# Mutating a minibinder against the urate hydroxylase HpyO

The target was an archaeal FAD-dependent urate hydroxylase HpyO FAD/NAD(P)-binding domain-containing protein.

Target sequence: MRVAILGSSISALEYGHKILDKTSSAQVTVYTEDAEVGFPETSFSEEVVLSDALHSIPDNWYTSIPTGIDRNSPSRTAAFWLCKAMAIQLTCRGARFLLRTRILEIDEDRCEISFRGGGLVGSGVDSYDVLSDFRGARAMKPLDGSFRRTNRE

Starting minibinder: SMEEVRKEMKELGKLRKKLKPNPGEQTFADYYFAKLVTLLDWYKNAETKKEKEELAKEIEEAIEKLKESASPKERPIVEKVEKLFKKVVEENS

A model of the two together, with the target as the first chain:
Amino acid sequence: MRVAILGSSISALEYGHKILDKTSSAQVTVYTEDAEVGFPETSFSEEVVLSDALHSIPDNWYTSIPTGIDRNSPSRTAAFWLCKAMAIQLTCRGARFLLRTRILEIDEDRCEISFRGGGLVGSGVDSYDVLSDFRGARAMKPLDGSFRRTNRE
Amino acid sequence: SMEEVRKEMKELGKLRKKLKPNPGEQTFADYYFAKLVTLLDWYKNAETKKEKEELAKEIEEAIEKLKESASPKERPIVEKVEKLFKKVVEENS
Repeated sequence: MRVAILGSSISALEYGHKILDKTSSAQVTVYTEDAEVGFPETSFSEEVVLSDALHSIPDNWYTSIPTGIDRNSPSRTAAFWLCKAMAIQLTCRGARFLLRTRILEIDEDRCEISFRGGGLVGSGVDSYDVLSDFRGARAMKPLDGSFRRTNRE
Repeated sequence: SMEEVRKEMKELGKLRKKLKPNPGEQTFADYYFAKLVTLLDWYKNAETKKEKEELAKEIEEAIEKLKESASPKERPIVEKVEKLFKKVVEENS
């Protein structure tokens, strides 16, 4: 089962981990315009209380987070590192991340995504069985209710 | 020219590395700098006039956000990038 995930917000990464929890053989691909793995395109201004967030998700959804990060207060830095730790772990679970990649067209009849790549990833077309779009406002859904979110700008 | 824009972006990148006090802390300036680099690369490689026009709008918006978030030492280079890119847009119109 080929799963296309648009965007790399915490909600998008949670969805990817849930897919792999239910279907370990799923081929998950995350497409993001951002240049960095786990760099949130729509949730950069998002804040989390890291200790609460880590208690609300399975331990296998994230890798280690630096020990100098404030765990007990709302923090944008904590949200960034959580997102990065979840993205790295999703890659370790076999997900493919296409960074610096803009979606040009989605052909729902053919289940195909055309995209412009950057850096090491070229432009191309991918096929999917399931597509979930977390770009923009759809990326605002909190993880298990333990996160605090602020509107972007 | 785009060559001039990219040269100034390299100088900005060098200055930002020199000035960043906490490498593990991400700021709005870090985000918009990275976004601007990607957008400029796409602009250079865009094939249609419509694509270039849409990207130019996004680039101008990213430059404004970078001016708002960049330090006083960085701002003159960001403004130079803005001026150079405006010339690129005028030459392509």

Every structure and binding outcome here came from prediction, and nothing was measured.

## Round 1

The starting design received Y32N, W42N and E58Y. Binder Tyr32 had no steady partner, Trp42 in helix 2 nestled among target Glu33, Arg100, Thr101, Arg102 and Arg116, and binder Glu58 in helix 3 formed a salt bridge with target Arg102.

The trio was predicted to diminish binding sharply, leaving no reliable pose. Losing the broad tryptophan ring was a plausible cause, though not an isolated one.

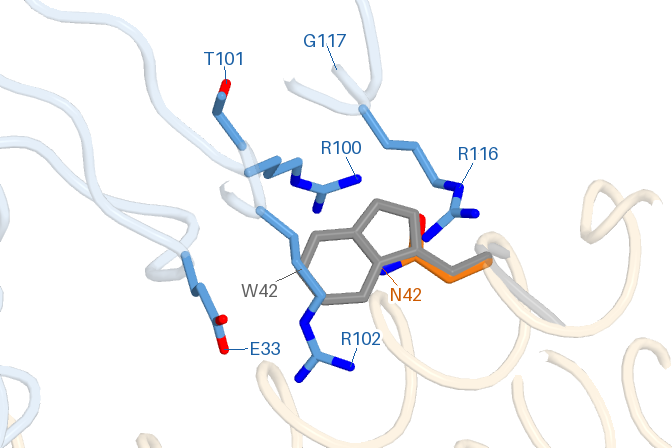
W42N overlaid on the earlier pose, with the old side chain gray, the new one orange and target residues, including Arg100 and Arg102, blue. Here and below, any dashes link polar atoms that lie close in one sampled model; a bond that most other predictions lack is treated as absent in the text.

## Round 2

Next came Y31H, T38E and E51W. In binder helix 2, Tyr31 rested on target Phe39 and Thr38 on target Arg100, while Glu51 in helix 3 paired with target Arg116.

Predicted binding fell steeply, and no clear complex emerged. With packing and charge altered together, the blame could not be divided.

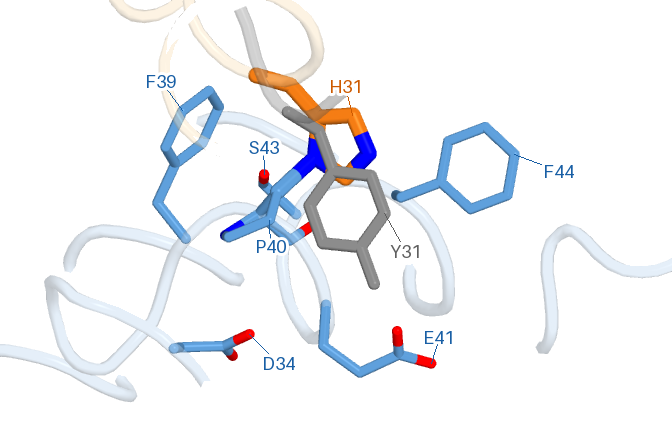
Y31H near target Phe39, Pro40 and Glu41.

## Round 3

Q26M, W42Y and E51W changed binder Trp42 and Glu51 along with Gln26, a loop residue lying against target Phe39 and Phe80.

This was predicted to diminish binding greatly. The binder's placement became uncertain, perhaps because both of its partners for target Arg116 had changed.

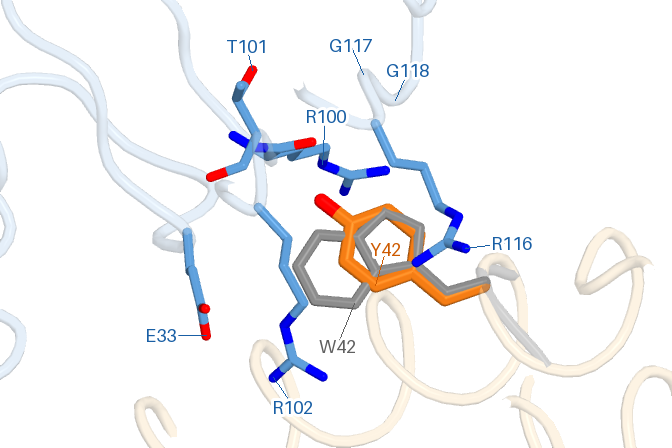
W42Y overlaid on the earlier pose, near target Arg100, Arg102 and Arg116.

## Round 4

L15I altered a helix 1 residue without steady target contact, while Y31E and T38A replaced side chains leaning on target Phe39 and Arg100.

A large loss of binding was predicted, with no dependable pose. Stripping packing surface from helix 2 may have been responsible.

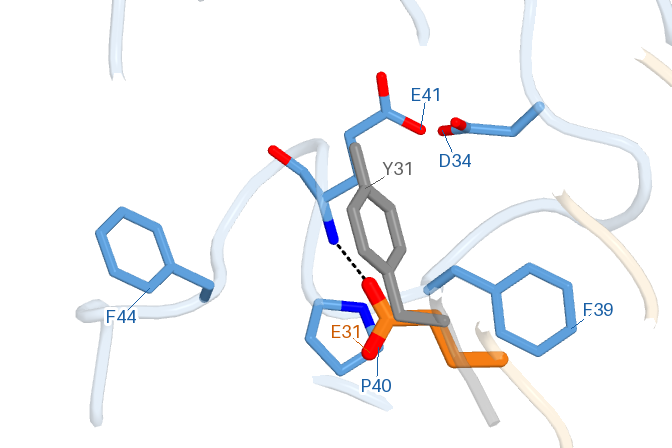
Y31E near target Asp34, Phe39 and Glu41.

## Round 5

Q26K changed the loop residue touching target Phe39 and Phe80, and N45D a helix 2 residue with no steady partner.

The pair was predicted to boost binding and became the current lead. Binder Lys26 kept both aromatic contacts and added a salt bridge to target Glu36, as suits a long hydrocarbon stem with a charged tip. Binder Asp45 made a backbone hydrogen bond to target Arg116, and binder Asp41 paired with target Arg100. Better charge matching probably helped, through either mutation or both.

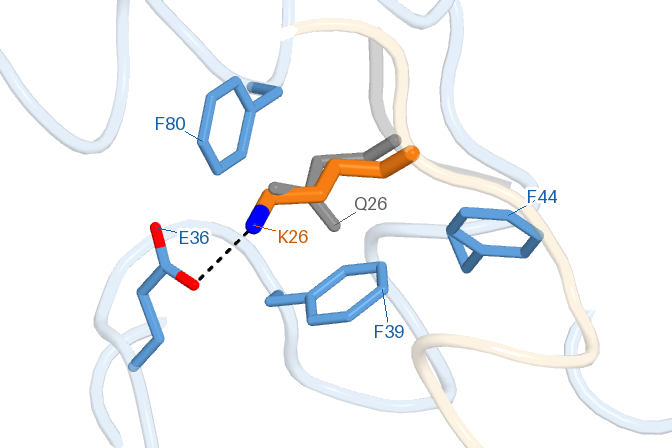
Q26K near target Glu36, Phe39 and Phe80.

## Round 6

W42Y was tried alone. Besides its packing, binder Trp42 now hydrogen-bonded to the backbone of target Arg100.

This single swap was predicted to diminish binding severely, and no convincing pose remained. Tyrosine, though aromatic, presumably could not reproduce the indole ring's breadth or hydrogen-bond geometry.

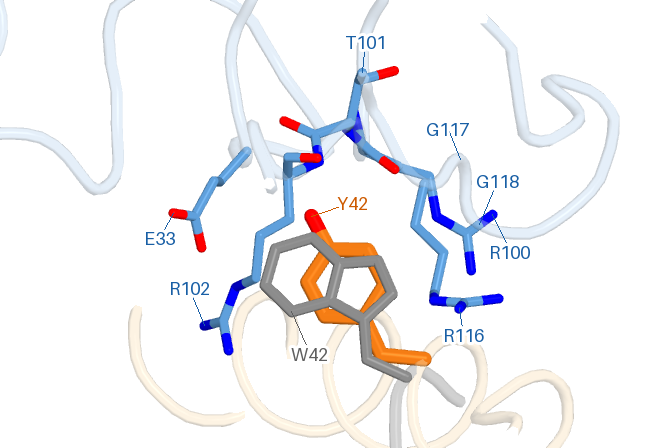
W42Y near target Arg100, Thr101 and Arg102.

## Round 7

D45W replaced the binder aspartate that made a backbone hydrogen bond to target Arg116.

Modelled binding dropped drastically, with no settled arrangement. Tryptophan may have been too bulky here, or the negative charge may have been missed.

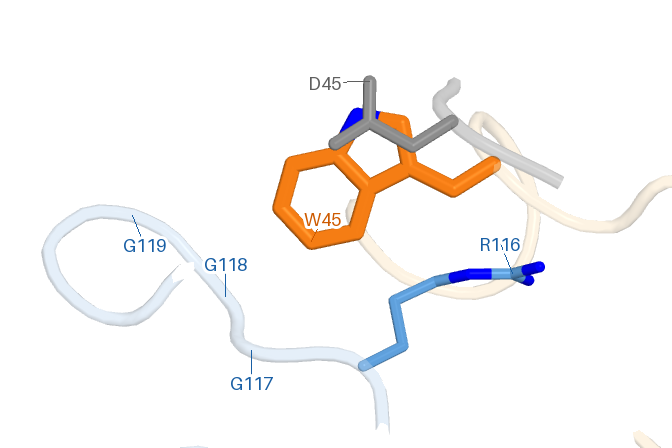
D45W near target Arg116 and Gly117.

## Round 8

K26Y replaced the lysine spanning target Glu36, Phe39 and Phe80. T38A removed a hydroxyl that hydrogen-bonded to target Arg100.

Together they were predicted to diminish binding heavily, and the pose was unresolved. Losing the salt bridge, the hydrogen bond or both could have explained it.

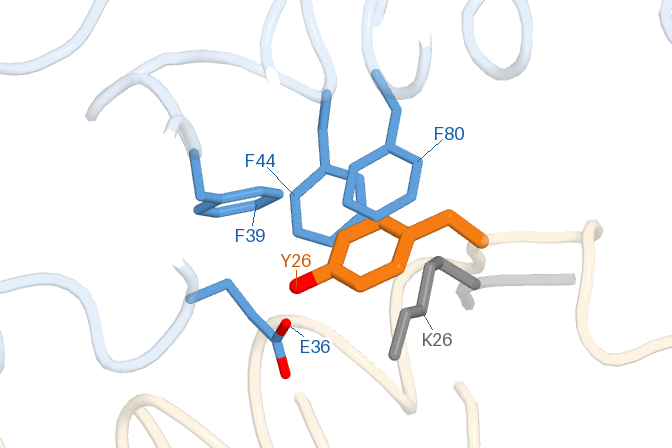
K26Y near target Glu36, Phe39 and Phe80.

## Round 9

K26A shortened the same lysine, alongside T27V and K35R. Binder Thr27 had only grazed target Phe39 and Phe44, and binder Lys35 had brushed target Glu41.

The set was predicted to diminish binding. Binder Ala26 lost steady contact, while Val27 took over target Phe39 and Phe80, and binder Phe28 reached target Arg76. Binder Arg35 paired with target Glu33 but approached the like-charged target Arg102. These gains apparently did not make up for the lysine.

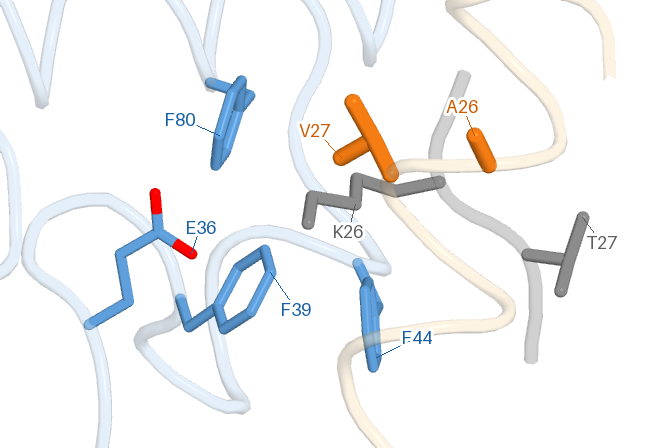
K26A and T27V near target Glu36, Phe39 and Phe80.

## Round 10

W42E put an acid in place of the ring lying among target Arg100, Arg102 and Arg116.

Binding was predicted to be far weaker, with no credible pose. Opposite charge evidently could not substitute for a flat ring against these arginines.

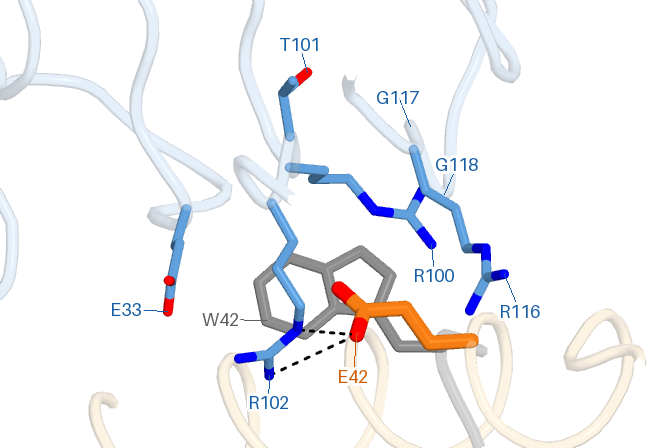
W42E near target Arg100, Arg102 and Arg116.

## Round 11

M2F, F28E and K35R came together. Binder Met2 in helix 1 had no steady partner. In helix 2, Phe28 lay against target Phe44 and Lys35 skimmed target Glu41.

The combination was predicted to boost binding, and all three joined the current lead. Binder Phe2 remained unengaged, Glu28 still met target Phe44, and binder Arg35 formed a salt bridge with target Glu33, close to target Arg102. That bridge may have helped, but it also appeared in round 9, so it did not guarantee a gain.

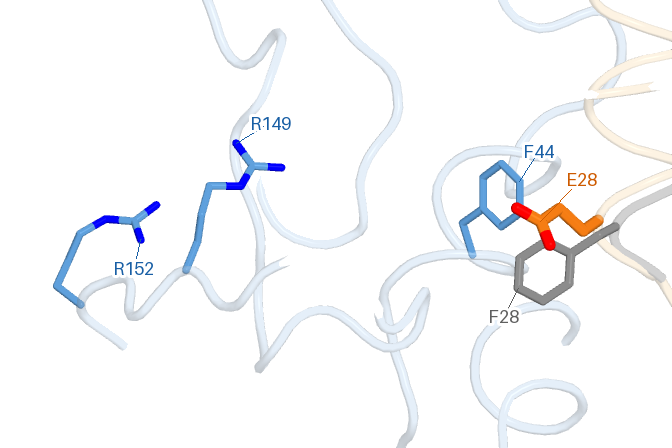
F28E near target Phe44, Arg149 and Arg152.

## Round 12

W42R replaced the tryptophan, now hydrogen-bonded to the backbones of target Arg100 and Arg116. L55Q changed a helix 3 residue in slight contact with target Arg102.

Predicted binding was greatly diminished, and the binder could not be placed reliably. Losing the ring while adding positive charge among arginines was the likeliest reason.

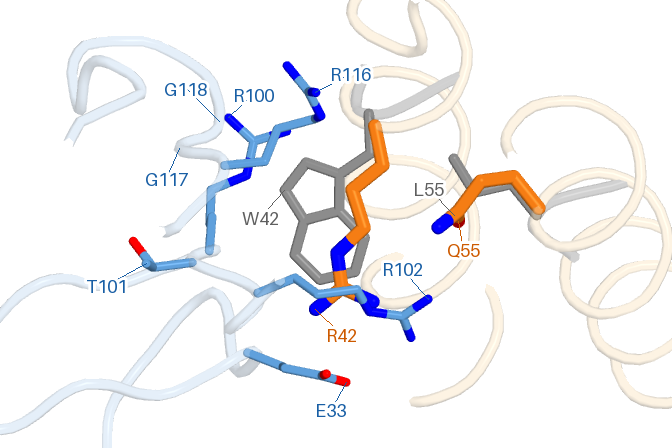
W42R and L55Q overlaid on the earlier pose, near target Arg100, Arg102 and Arg116.

## Round 13

Y32F removed the hydroxyl from a helix 2 tyrosine that only brushed target Phe44.

Predicted binding was essentially unchanged, and the current lead stayed. Binder Phe32 had no steady contact, and the hydroxyl seemed to matter little at this stage.

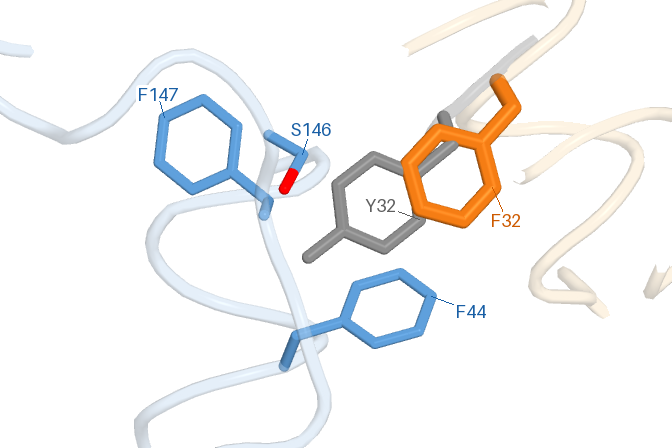
Y32F near target Phe44, Ser146 and Phe147.

## Round 14

K26P replaced the lysine paired with target Glu36, and V37I enlarged a helix 2 residue grazing target Arg100.

Modelled binding held about level, so neither was kept. Binder Pro26 lost the salt bridge but still touched target Phe39 and Phe80. Binder Glu25 gained packing and a hydrogen bond with target Thr77, which may have compensated.

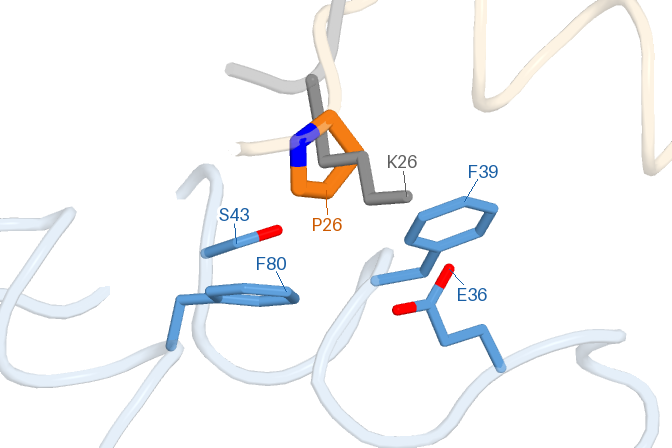
K26P near target Glu36, Phe39 and Phe80.

## Round 15

R16F changed a helix 1 residue with no steady target contact.

It was predicted to boost binding and entered the current lead. Binder Phe16 found no partner either. Elsewhere, binder Tyr32 settled against target Glu41, binder Asp41 traded its bridge to target Arg100 for contact with target Gly118, and binder Arg6 neared the like-charged target Arg100. These shifts did not clearly explain the gain, which was probably indirect.

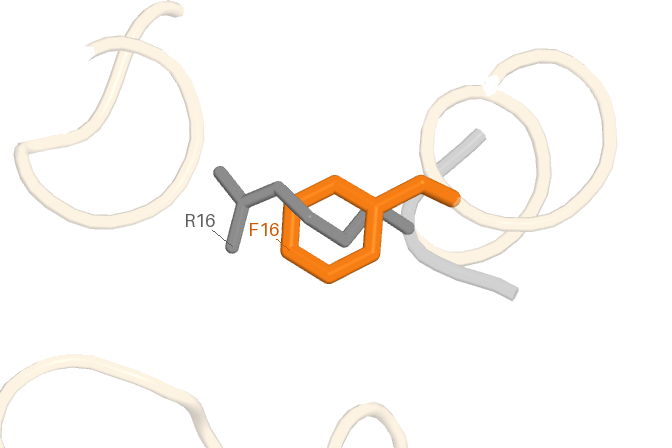
R16F, with no target residue close enough to draw.

## Round 16

Y31Q replaced the ring lying across target Phe39, Pro40 and Glu41, while E51R reversed the charge paired with target Arg116.

The prediction was much diminished binding, without a trustworthy pose. Lost packing and charge repulsion were both plausible causes.

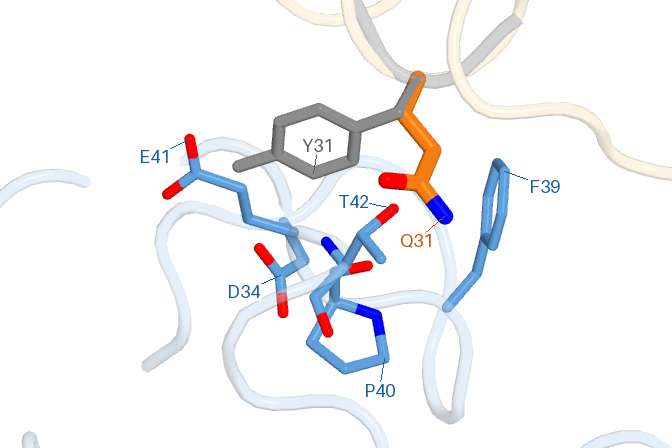
Y31Q overlaid on the earlier pose, near target Phe39, Pro40 and Glu41.

## Round 17

E28W replaced a helix 2 glutamate that now only skimmed target Thr42.

The mutation was predicted to diminish binding. Binder Trp28 scarcely reached target Phe44, binder Tyr31 lost target Pro40, and binder Tyr32 lost its packing and hydrogen bond with target Glu41. The bulky ring may have displaced its neighbours.

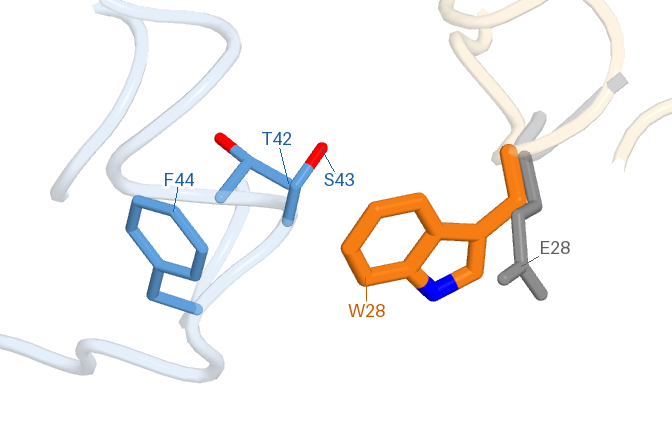
E28W near target Thr42, Ser43 and Phe44.

## The final design and what the target wants

The best design came from round 15 and carried M2F, R16F, Q26K, F28E, K35R and N45D. It was predicted to bind far better than the start, with a confidently modelled interface.

Final sequence: SFEEVRKEMKELGKLFKKLKPNPGEKTEADYYFARLVTLLDWYKDAETKKEKEELAKEIEEAIEKLKESASPKERPIVEKVEKLFKKVVEENS

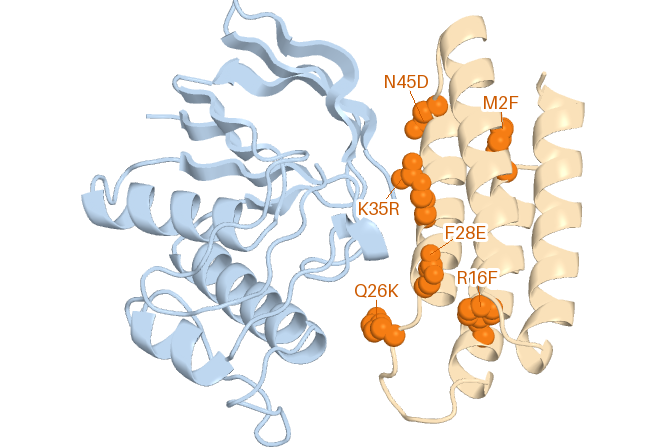
The final complex, with the target pale blue, the binder pale orange and side chains that differ from the start as orange spheres.

Above all, the predictions favored tryptophan at binder position 42, packed among the target's arginines and hydrogen-bonded to its backbone. Even tyrosine could not stand in. Around it, they favored small polar or acidic side chains: Thr38 facing target Arg100, Asp45 and Glu51 facing target Arg116, and Glu58 facing target Arg102.

At the patch around target Phe39, they favored aromatic Tyr31 on the binder and a residue at position 26 that preserved packing, such as lysine, which also reached target Glu36. Binder Arg35 supplied a partner for target Glu33. Binder positions 26, 31, 35, 38, 51 and 58 were only mutated in combinations, so their individual needs remained less certain.

The predictions argued against replacing binder Trp42, placing bulky tryptophan at binder positions 28 or 45, or removing several established contacts at once.